Side-chain variants of a minibinder against a STAS domain protein

The binder covers a mostly helical surface of a STAS domain-containing protein from Rhodospirillales, where a hydrophobic patch is bordered by polar and charged side chains. The binder has 92 residues and meets this surface with its second and third helices.

Target sequence: MKYALKTTGNAAQLSLSGPLTFAEAPTFPKILAELDASKSMNNLEIQLGDLTFIDSTGMSLFVHIYDASQNRNLKVSVLGASGPVASALERAAFKTLFEFK

Starting binder: SIPKRIIAKKLAKLYEVWQEMVRRGDPLGPQNEELMIEAIALLFEANAIAKENIDDAELMSTFRQTIIAVERGDKDRVIELIDKAIEQVGKN

Co-folded model of the target and the binder:
């Protein structure tokens, strides 16, 4: 799994590519620390166009992002989910937590 | 009320699903992947209905804590929080 965080002013884009599963869990603290370090960020777009697979462990990254968004003035949206990733997120009712574009 | 009954039914089902996950072993283990997806969906759906129809600060805080506890696989904490949420729904 690869990720990139790009910030411009008060907006940020988190791009995730490849599989997002239990094998990637060790990277989650670093991703979350980078998001937390973006103190002026009030809008986050999570780009999933290149994400190929997700399991319930991978979903925990989004749960932490959701929790962070509830502790601060941060709007989160999700873009580009397709195939098995879109199906998994739908089954887990993630549209109740995030705006999907 | 109809929203409260729907929330209570989803929480009761979540309790059943969680107990089966714990019976199988580690809630976060691969044997529980399908049940974890079901638990997450029940919880997120109940949370959304509660936010839209009750929006009680204490209840919404309990839902947030439950969501985190489920993600962490905290066996006893999830049960405690489900029980608390059911009681709070009944009070509203």
């Amino acid at each position: 799994m690869k990720y990139a965080l790009k910030t411009t002013g008060n907006a940020a884009q988190l791009s995730l590519s490849g599989p997002l599963t239990f094998a990637e869990a060790p990277t989650f603290p670093k991703i979350l620390a980078e998001l937390d370090a973006s103190k002026s960020m009030n809008n986050l777009e999570i780009q999933l166009g290149d994400l190929t697979f997700i399991d319930s462990t991978g979903m925990s990254l989004f749960v932490h992002i959701y929790d962070a968004s509830q502790n601060r003035n941060l709007k989160v949206s999700v873009l580009g989910a397709s195939g098995p990733v879109a199906s998994a997120l739908e089954r887990a009712a993630f549209k109740t937590l995030f705006e999907f574009k | 009320s109809i929203p409260k009954r729907i929330i209570a039914k989803k929480l009761a089902k979540l309790y059943e699903v969680w107990q089966e996950m714990v019976r199988r072993g580690d809630p976060l283990g691969p044997q529980n992947e399908e049940l974890m997806i079901e638990a997450i969906a029940l919880l997120f759906e109940a949370n959304a209905i509660a936010k839209e129809n009750i929006d009680d600060a204490e209840l919404m805080s309990t839902f947030r804590q439950t969501i985190i506890a489920v993600e962490r696989g905290d066996k006893d904490r999830v049960i405690e929080l489900i029980d608390k949420a059911i009681e709070q729904v009944g009070k509203n």

All structures and binding outcomes here come from computation, and none from measurement. Each design mutates the binder and is compared with the parent sequence, meaning the best design so far.

Design 1. Problem: Binder Arg64, on helix 3, forms a salt bridge with target Asp67, touches Gln70 and hydrogen-bonds to Asn71. Is predicted binding better, worse or tied with Arg64Thr? Solution: Far worse. The binder cannot be placed reliably, probably because short, neutral threonine cannot replace those polar links.

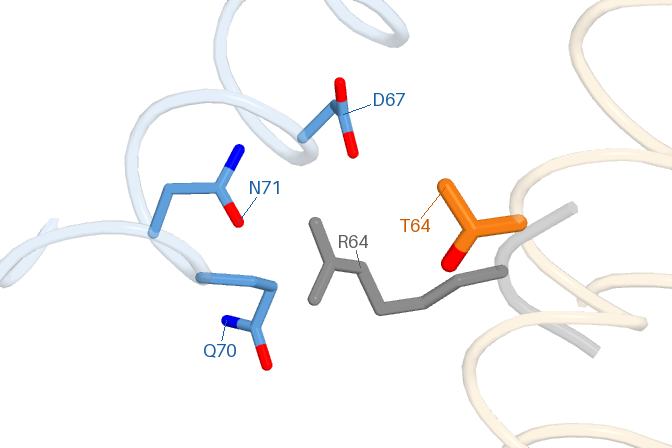
Arg64Thr is shown with the old side chain gray, the new one orange, and target Asp67, Gln70 and Asn71 blue. Only one of the repeated predictions is pictured each time, with dashes for its possible hydrogen bonds; the text follows the consensus of the predictions, so the two can differ.

Design 2. Problem: Binder Ile37, on helix 2, nestles among target Ser56, Met59, Arg91 and Ala92. Is the Ile37Val variant expected to bind worse? Solution: Yes, far worse. No dependable binding arrangement emerges, suggesting that one carbon fewer leaves this site underfilled.

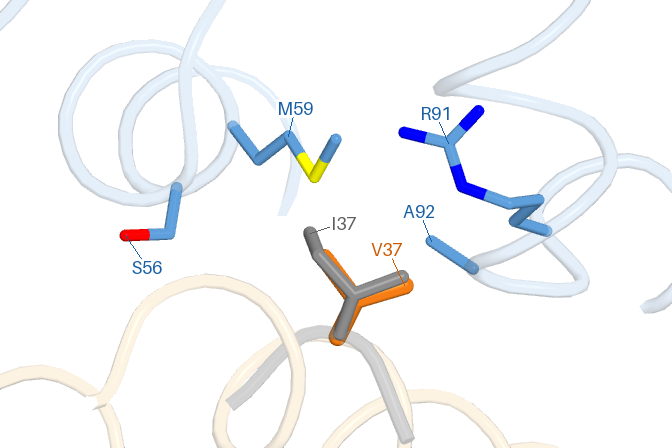
Ile37Val appears with target Ser56, Met59, Arg91 and Ala92.

Design 3. Problem: Binder Ile68, on helix 3, rests against target Asp67. Is predicted binding impaired by Ile68Arg? Solution: No, it is roughly preserved, and the parent sequence stays. Arginine forms a salt bridge with Asp67, which may add little where binder Arg64 already offers a positive charge.

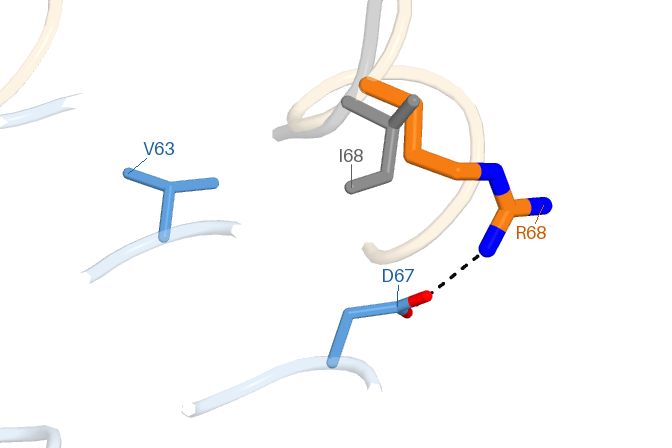
Ile68Arg appears with target Val63 and Asp67.

Design 4. Problem: Binder Glu45, on helix 2, contacts target Ala93. Judge Glu45Asp: does modelled binding drop? Solution: Yes, steeply. Aspartate only grazes target Ala93 and Thr96. The charge is unchanged, so reach seems to matter.

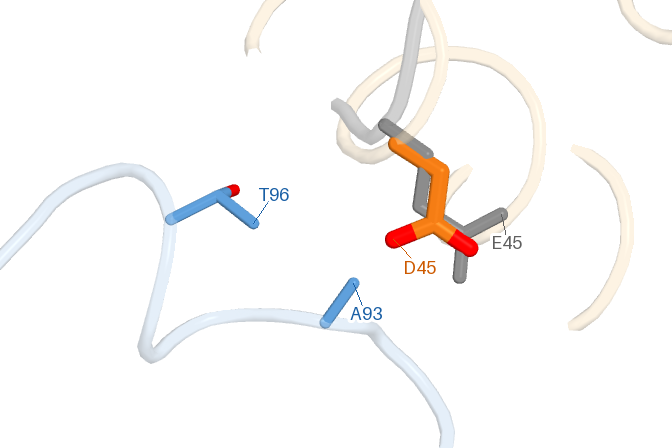
Glu45Asp appears with target Ala93 and Thr96.

Design 5. Problem: Binder Phe44, on helix 2, lies against target Ala93, Phe94 and Leu97. Tag the prediction for Phe44Ile: better, worse or tie? Solution: Better, and it is carried forward. Isoleucine keeps those hydrophobic partners. Binder Arg64 gains target Tyr66 and binder Ile68 gains target His64, while binder Ile37 and Ile40 lose some packing. The smaller side chain may let the helices settle differently.

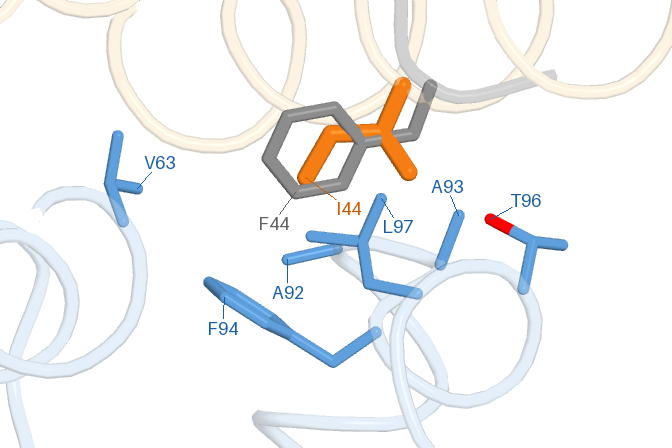
Phe44Ile appears with target Ala93, Phe94 and Leu97.

Design 6. Problem: Binder Glu71, on helix 3, touches target Ser60. Is the Glu71Arg variant predicted to bind worse? Solution: Yes, much worse. Arginine hydrogen-bonds to target Thr57 and the Ser56 backbone, but binder Glu33 and Ile68 lose packing against target Ser56 and Asp67, respectively. Accommodating the long side chain may disturb the surrounding fit.

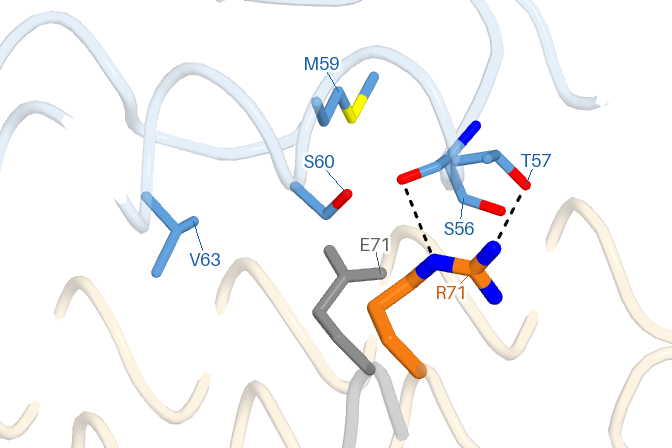
Glu71Arg appears with target Ser56, Thr57 and Ser60.

Design 7. Problem: Binder Ile37 now contacts target Met59 and Arg91. Is computed binding impaired by Ile37Tyr? Solution: Yes, severely. The binder's placement becomes uncertain, plausibly because the ring is too bulky for this site.

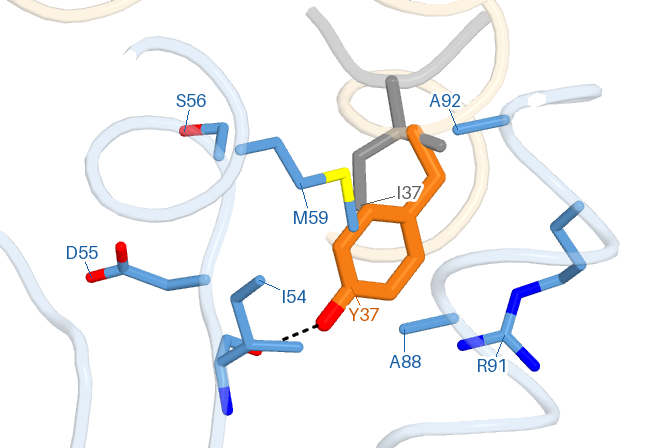
Ile37Tyr appears with target Ser56, Met59, Arg91 and Ala92.

Design 8. Problem: Ile37Leu reshapes the same binder side chain beside target Met59 and Arg91. Does predicted binding drop? Solution: Yes, sharply. Leucine touches target Ser56 and Met59 but misses Arg91, and binder Ile68 loses target Asp67. Leucine and isoleucine are isomers, so the position of the branch probably matters.

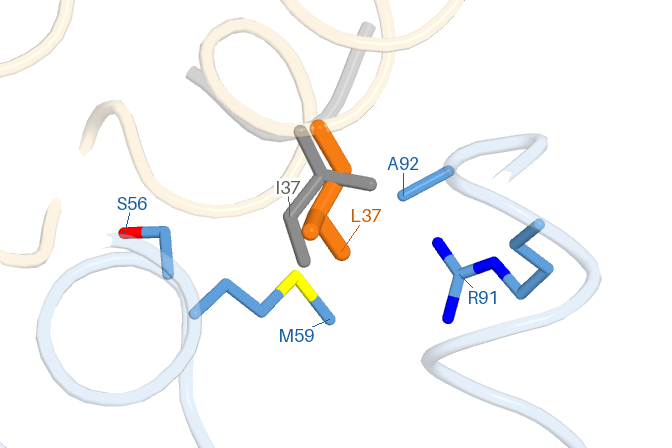
Ile37Leu appears with target Ser56, Met59, Arg91 and Ala92.

Design 9. Problem: Binder Glu33, on helix 2, touches target Ser56 and hydrogen-bonds to its side chain and backbone. Tag the prediction for Glu33Leu: better, worse or tie? Solution: Far worse. No convincing complex emerges, presumably because leucine's side chain cannot form hydrogen bonds.

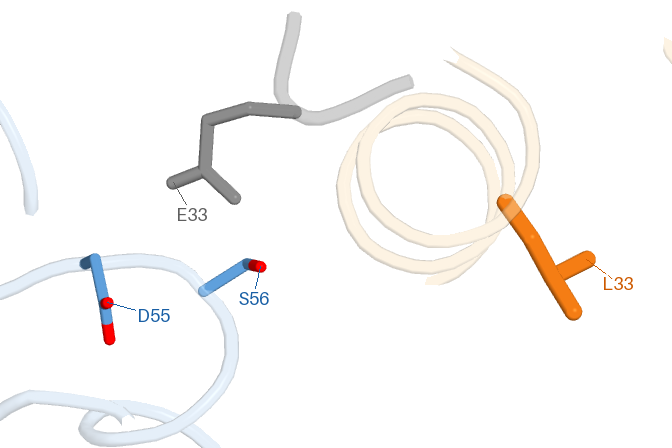
Glu33Leu is overlaid on the parent's pose beside target Asp55 and Ser56.

Design 10. Problem: Binder Ile44 covers target Ala93, Phe94 and Leu97. Is the Ile44Arg variant expected to bind worse? Solution: Yes, far worse. The binder has no reliable placement, likely reflecting the cost of burying a charge against hydrophobic residues.

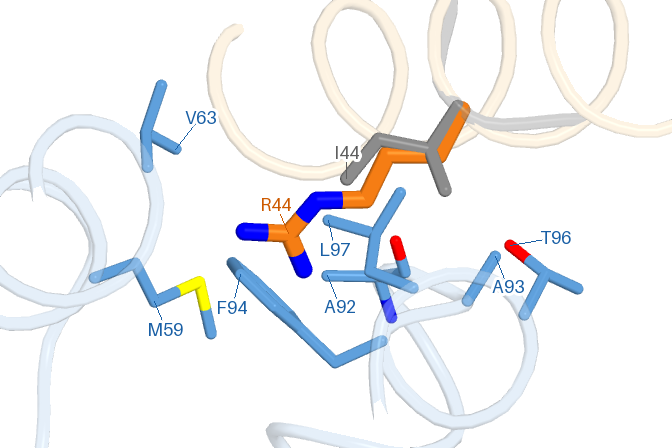
Ile44Arg is overlaid on the parent's pose beside target Ala93, Phe94 and Leu97.

Design 11. Problem: Binder Ile40, on helix 2, only brushes target Ser56 and Ala92. Is modelled binding impaired by Ile40Phe? Solution: Not at all; it is enhanced, and Phe40 joins the parent sequence. The ring reaches target Met59 and Val63, apparently filling spare hydrophobic space. Binder Ile37 regains target Ser56 and Ala92, and binder Glu71 hydrogen-bonds to target His64.

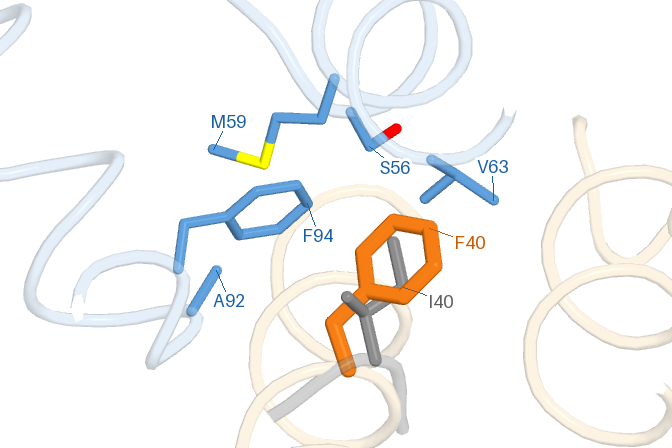
Ile40Phe appears with target Ser56, Met59, Val63 and Ala92.

Design 12. Problem: Binder Ile67, on helix 3, leans on target Val63. Judge Ile67Val: does predicted binding drop? Solution: Yes, greatly. Valine still touches Val63, and binder Asn47 gains a hydrogen bond to target Tyr66, but binder Ile37 and Arg64 lose target Ser56 and Gln70, respectively. These shifts do not readily explain so large a drop.

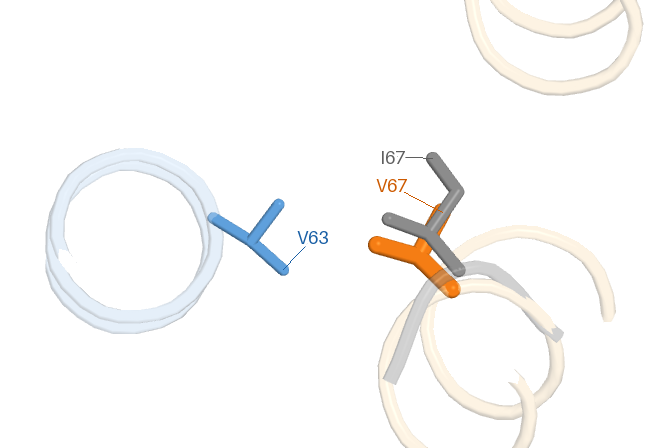
Ile67Val appears with target Val63.

Design 13. Problem: Binder Ile37 again sits among target Ser56, Met59, Arg91 and Ala92. Is the prediction for Ile37Gln better, worse or tied? Solution: Far worse. Glutamine keeps only Met59, and its flexible, polar side chain probably fits this site poorly.

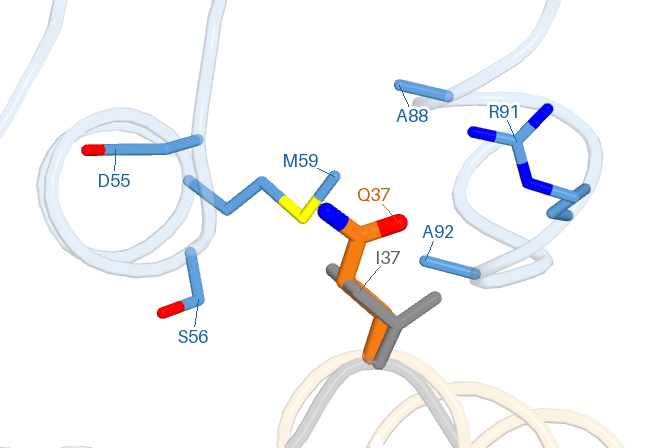
Ile37Gln appears with target Ser56, Met59, Arg91 and Ala92.

Design 14. Problem: Ile37Met puts an unbranched hydrophobic side chain among those same target residues. Is this variant predicted to bind worse? Solution: Yes, much worse. Methionine touches target Ser56, Met59 and Ala88 but loses Arg91 and Ala92. Hydrophobicity seems insufficient without isoleucine's shape.

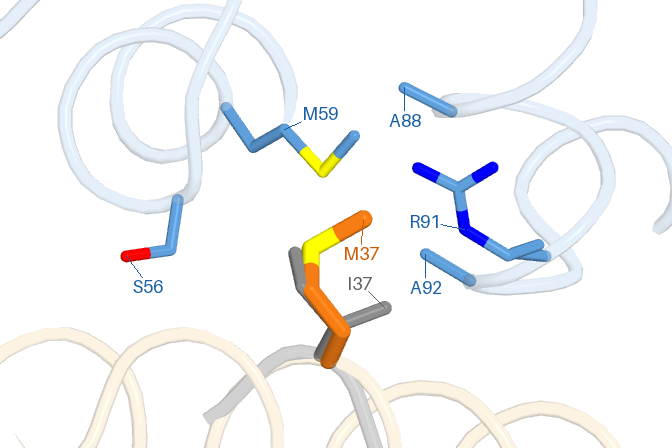
Ile37Met appears with target Ser56, Met59, Ala88, Arg91 and Ala92.

Design 15. Problem: Binder Glu33 packs against and hydrogen-bonds to target Ser56, near the like charge of target Asp55. Is computed binding impaired by Glu33Asp? Solution: Yes, it is impaired. Aspartate keeps the hydrogen bonds and stays near Asp55 but loses the packing, probably because it is shorter.

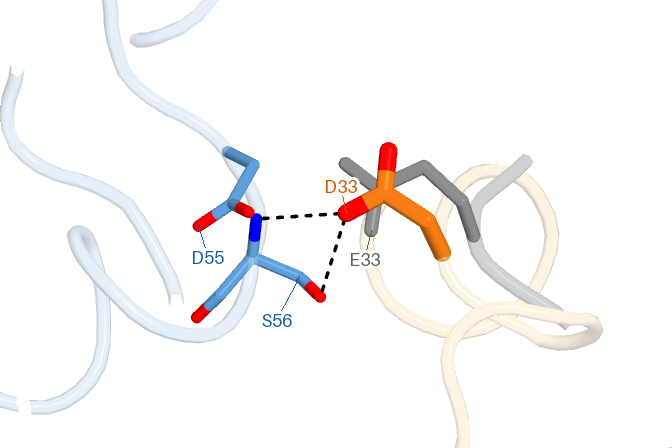
Glu33Asp appears with target Asp55 and Ser56.

Design 16. Problem: Glu33Asn makes that binder position neutral beside target Asp55 and Ser56. Does predicted binding drop? Solution: Yes, it drops. The hydrogen bonds survive, but neither Asn33 nor binder Ile37 packs against target Ser56. Removing the like charge apparently cannot make up for shorter reach.

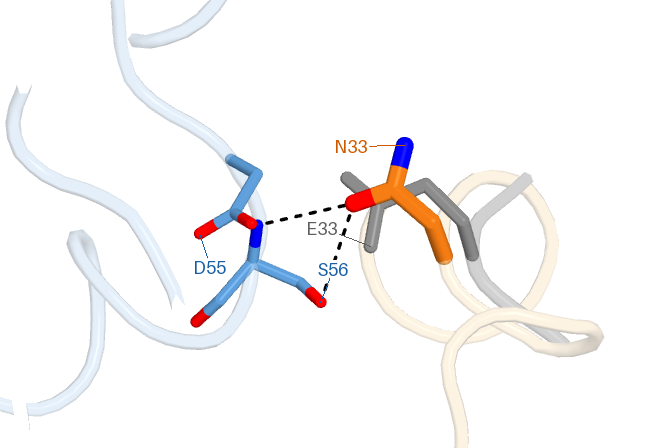
Glu33Asn appears with target Asp55 and Ser56.

Design 17. Problem: Glu33Lys reverses the charge of the binder residue bonded to target Ser56, near Asp55. Tag the prediction: better, worse or tie? Solution: Far worse. Lysine touches Asp55 without a salt bridge, the hydrogen bonds vanish, and binder Ile37 loses target Ser56. Accepting hydrogen bonds seems more valuable here than complementary charge.

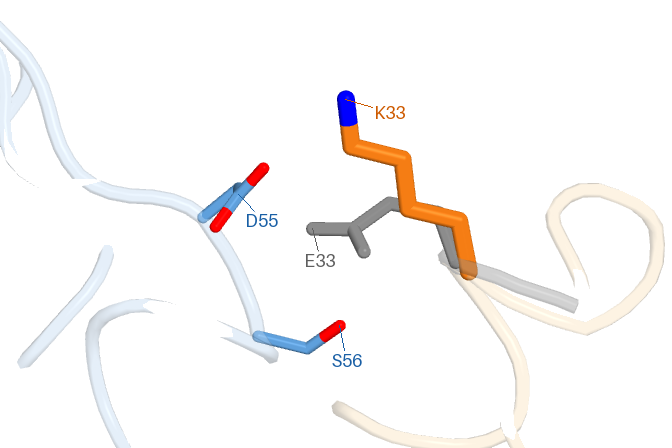
Glu33Lys appears with target Asp55 and Ser56.

Design 18. Problem: Binder Ile44 contacts target Ala93, Phe94 and Leu97. Is the Ile44Phe variant expected to bind worse? Solution: No, better, and it becomes the parent sequence. Phenylalanine keeps those partners and adds a backbone hydrogen bond with target Thr96. Binder Glu33 gains packing against target Asp55, while binder Ile67 draws back from target Val63. This reverses the preference in design 5, and only Phe40 distinguishes the backgrounds, so the two rings, a helical turn apart, may fit best together.

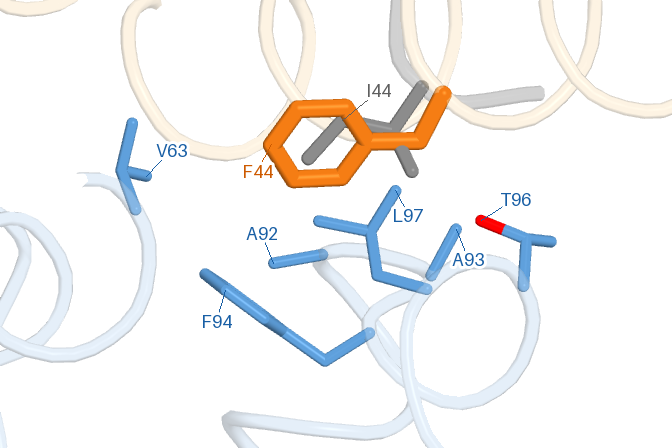
Ile44Phe appears with target Ala93, Phe94, Thr96 and Leu97.

Design 19. Problem: Binder Ile67 skims target Val63 and Tyr66, while binder Glu71 contacts target Ser60, Val63 and His64, hydrogen-bonding to the last. Is predicted binding impaired by Ile67Met+Glu71Thr? Solution: Not at all; it is enhanced, and both mutations are kept. Methionine lies against Tyr66, and threonine retains Ser60, Val63 and the His64 hydrogen bond. Target Val63 trades binder Phe40 for Phe44, and binder Arg64 gains target Tyr66. Fuller packing around Tyr66 may help, but neither mutation can be credited alone.

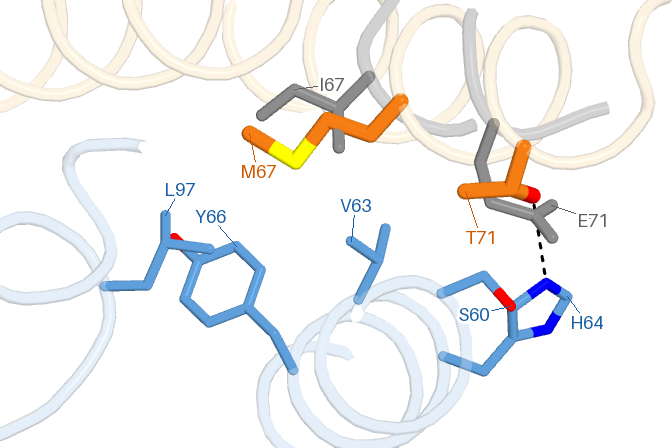
Ile67Met+Glu71Thr appears with target Ser60, Val63, His64 and Tyr66.

The best overall is design 19, which differs from the start by Ile40Phe+Ile67Met+Glu71Thr and is predicted to bind far better, with a confidently modelled interface.

Final binder: SIPKRIIAKKLAKLYEVWQEMVRRGDPLGPQNEELMIEAFALLFEANAIAKENIDDAELMSTFRQTMIAVTRGDKDRVIELIDKAIEQVGKN

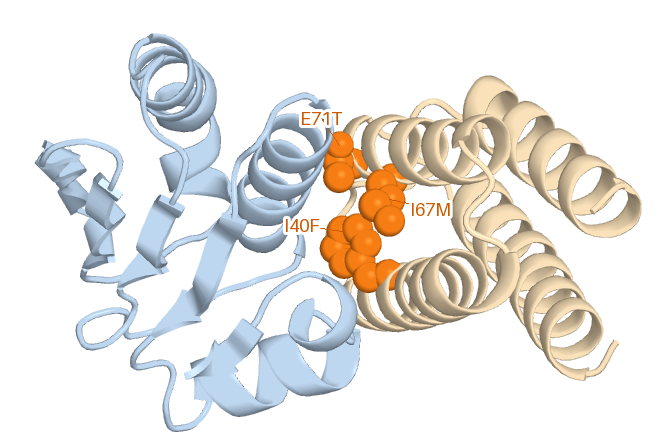
The final complex shows the target in pale blue and the binder in pale orange, with side chains that differ from the start as orange spheres.

Against this target, the predictions favor a closely fitted hydrophobic stripe on binder helix 2. Ile37, beside target Met59 and Arg91, outperforms every replacement tried. Phe40 covers target Met59 and Ala92, and in its presence phenylalanine is preferred at binder position 44, against target Phe94 and Leu97.

Around that stripe, they favor polar side chains with enough reach: binder Glu33 to accept hydrogen bonds from target Ser56, binder Glu45 to touch target Ala93, and binder Arg64 to engage target Asp67 and Asn71. Binder Met67 and Thr71 are favored as a pair, facing target Tyr66 and His64, while position 68 tolerates isoleucine or arginine.

The predictions argue against shortening binder residues 33, 45, 64 or 67, reshaping Ile37, and placing a positive side chain at positions 33, 44 or 71.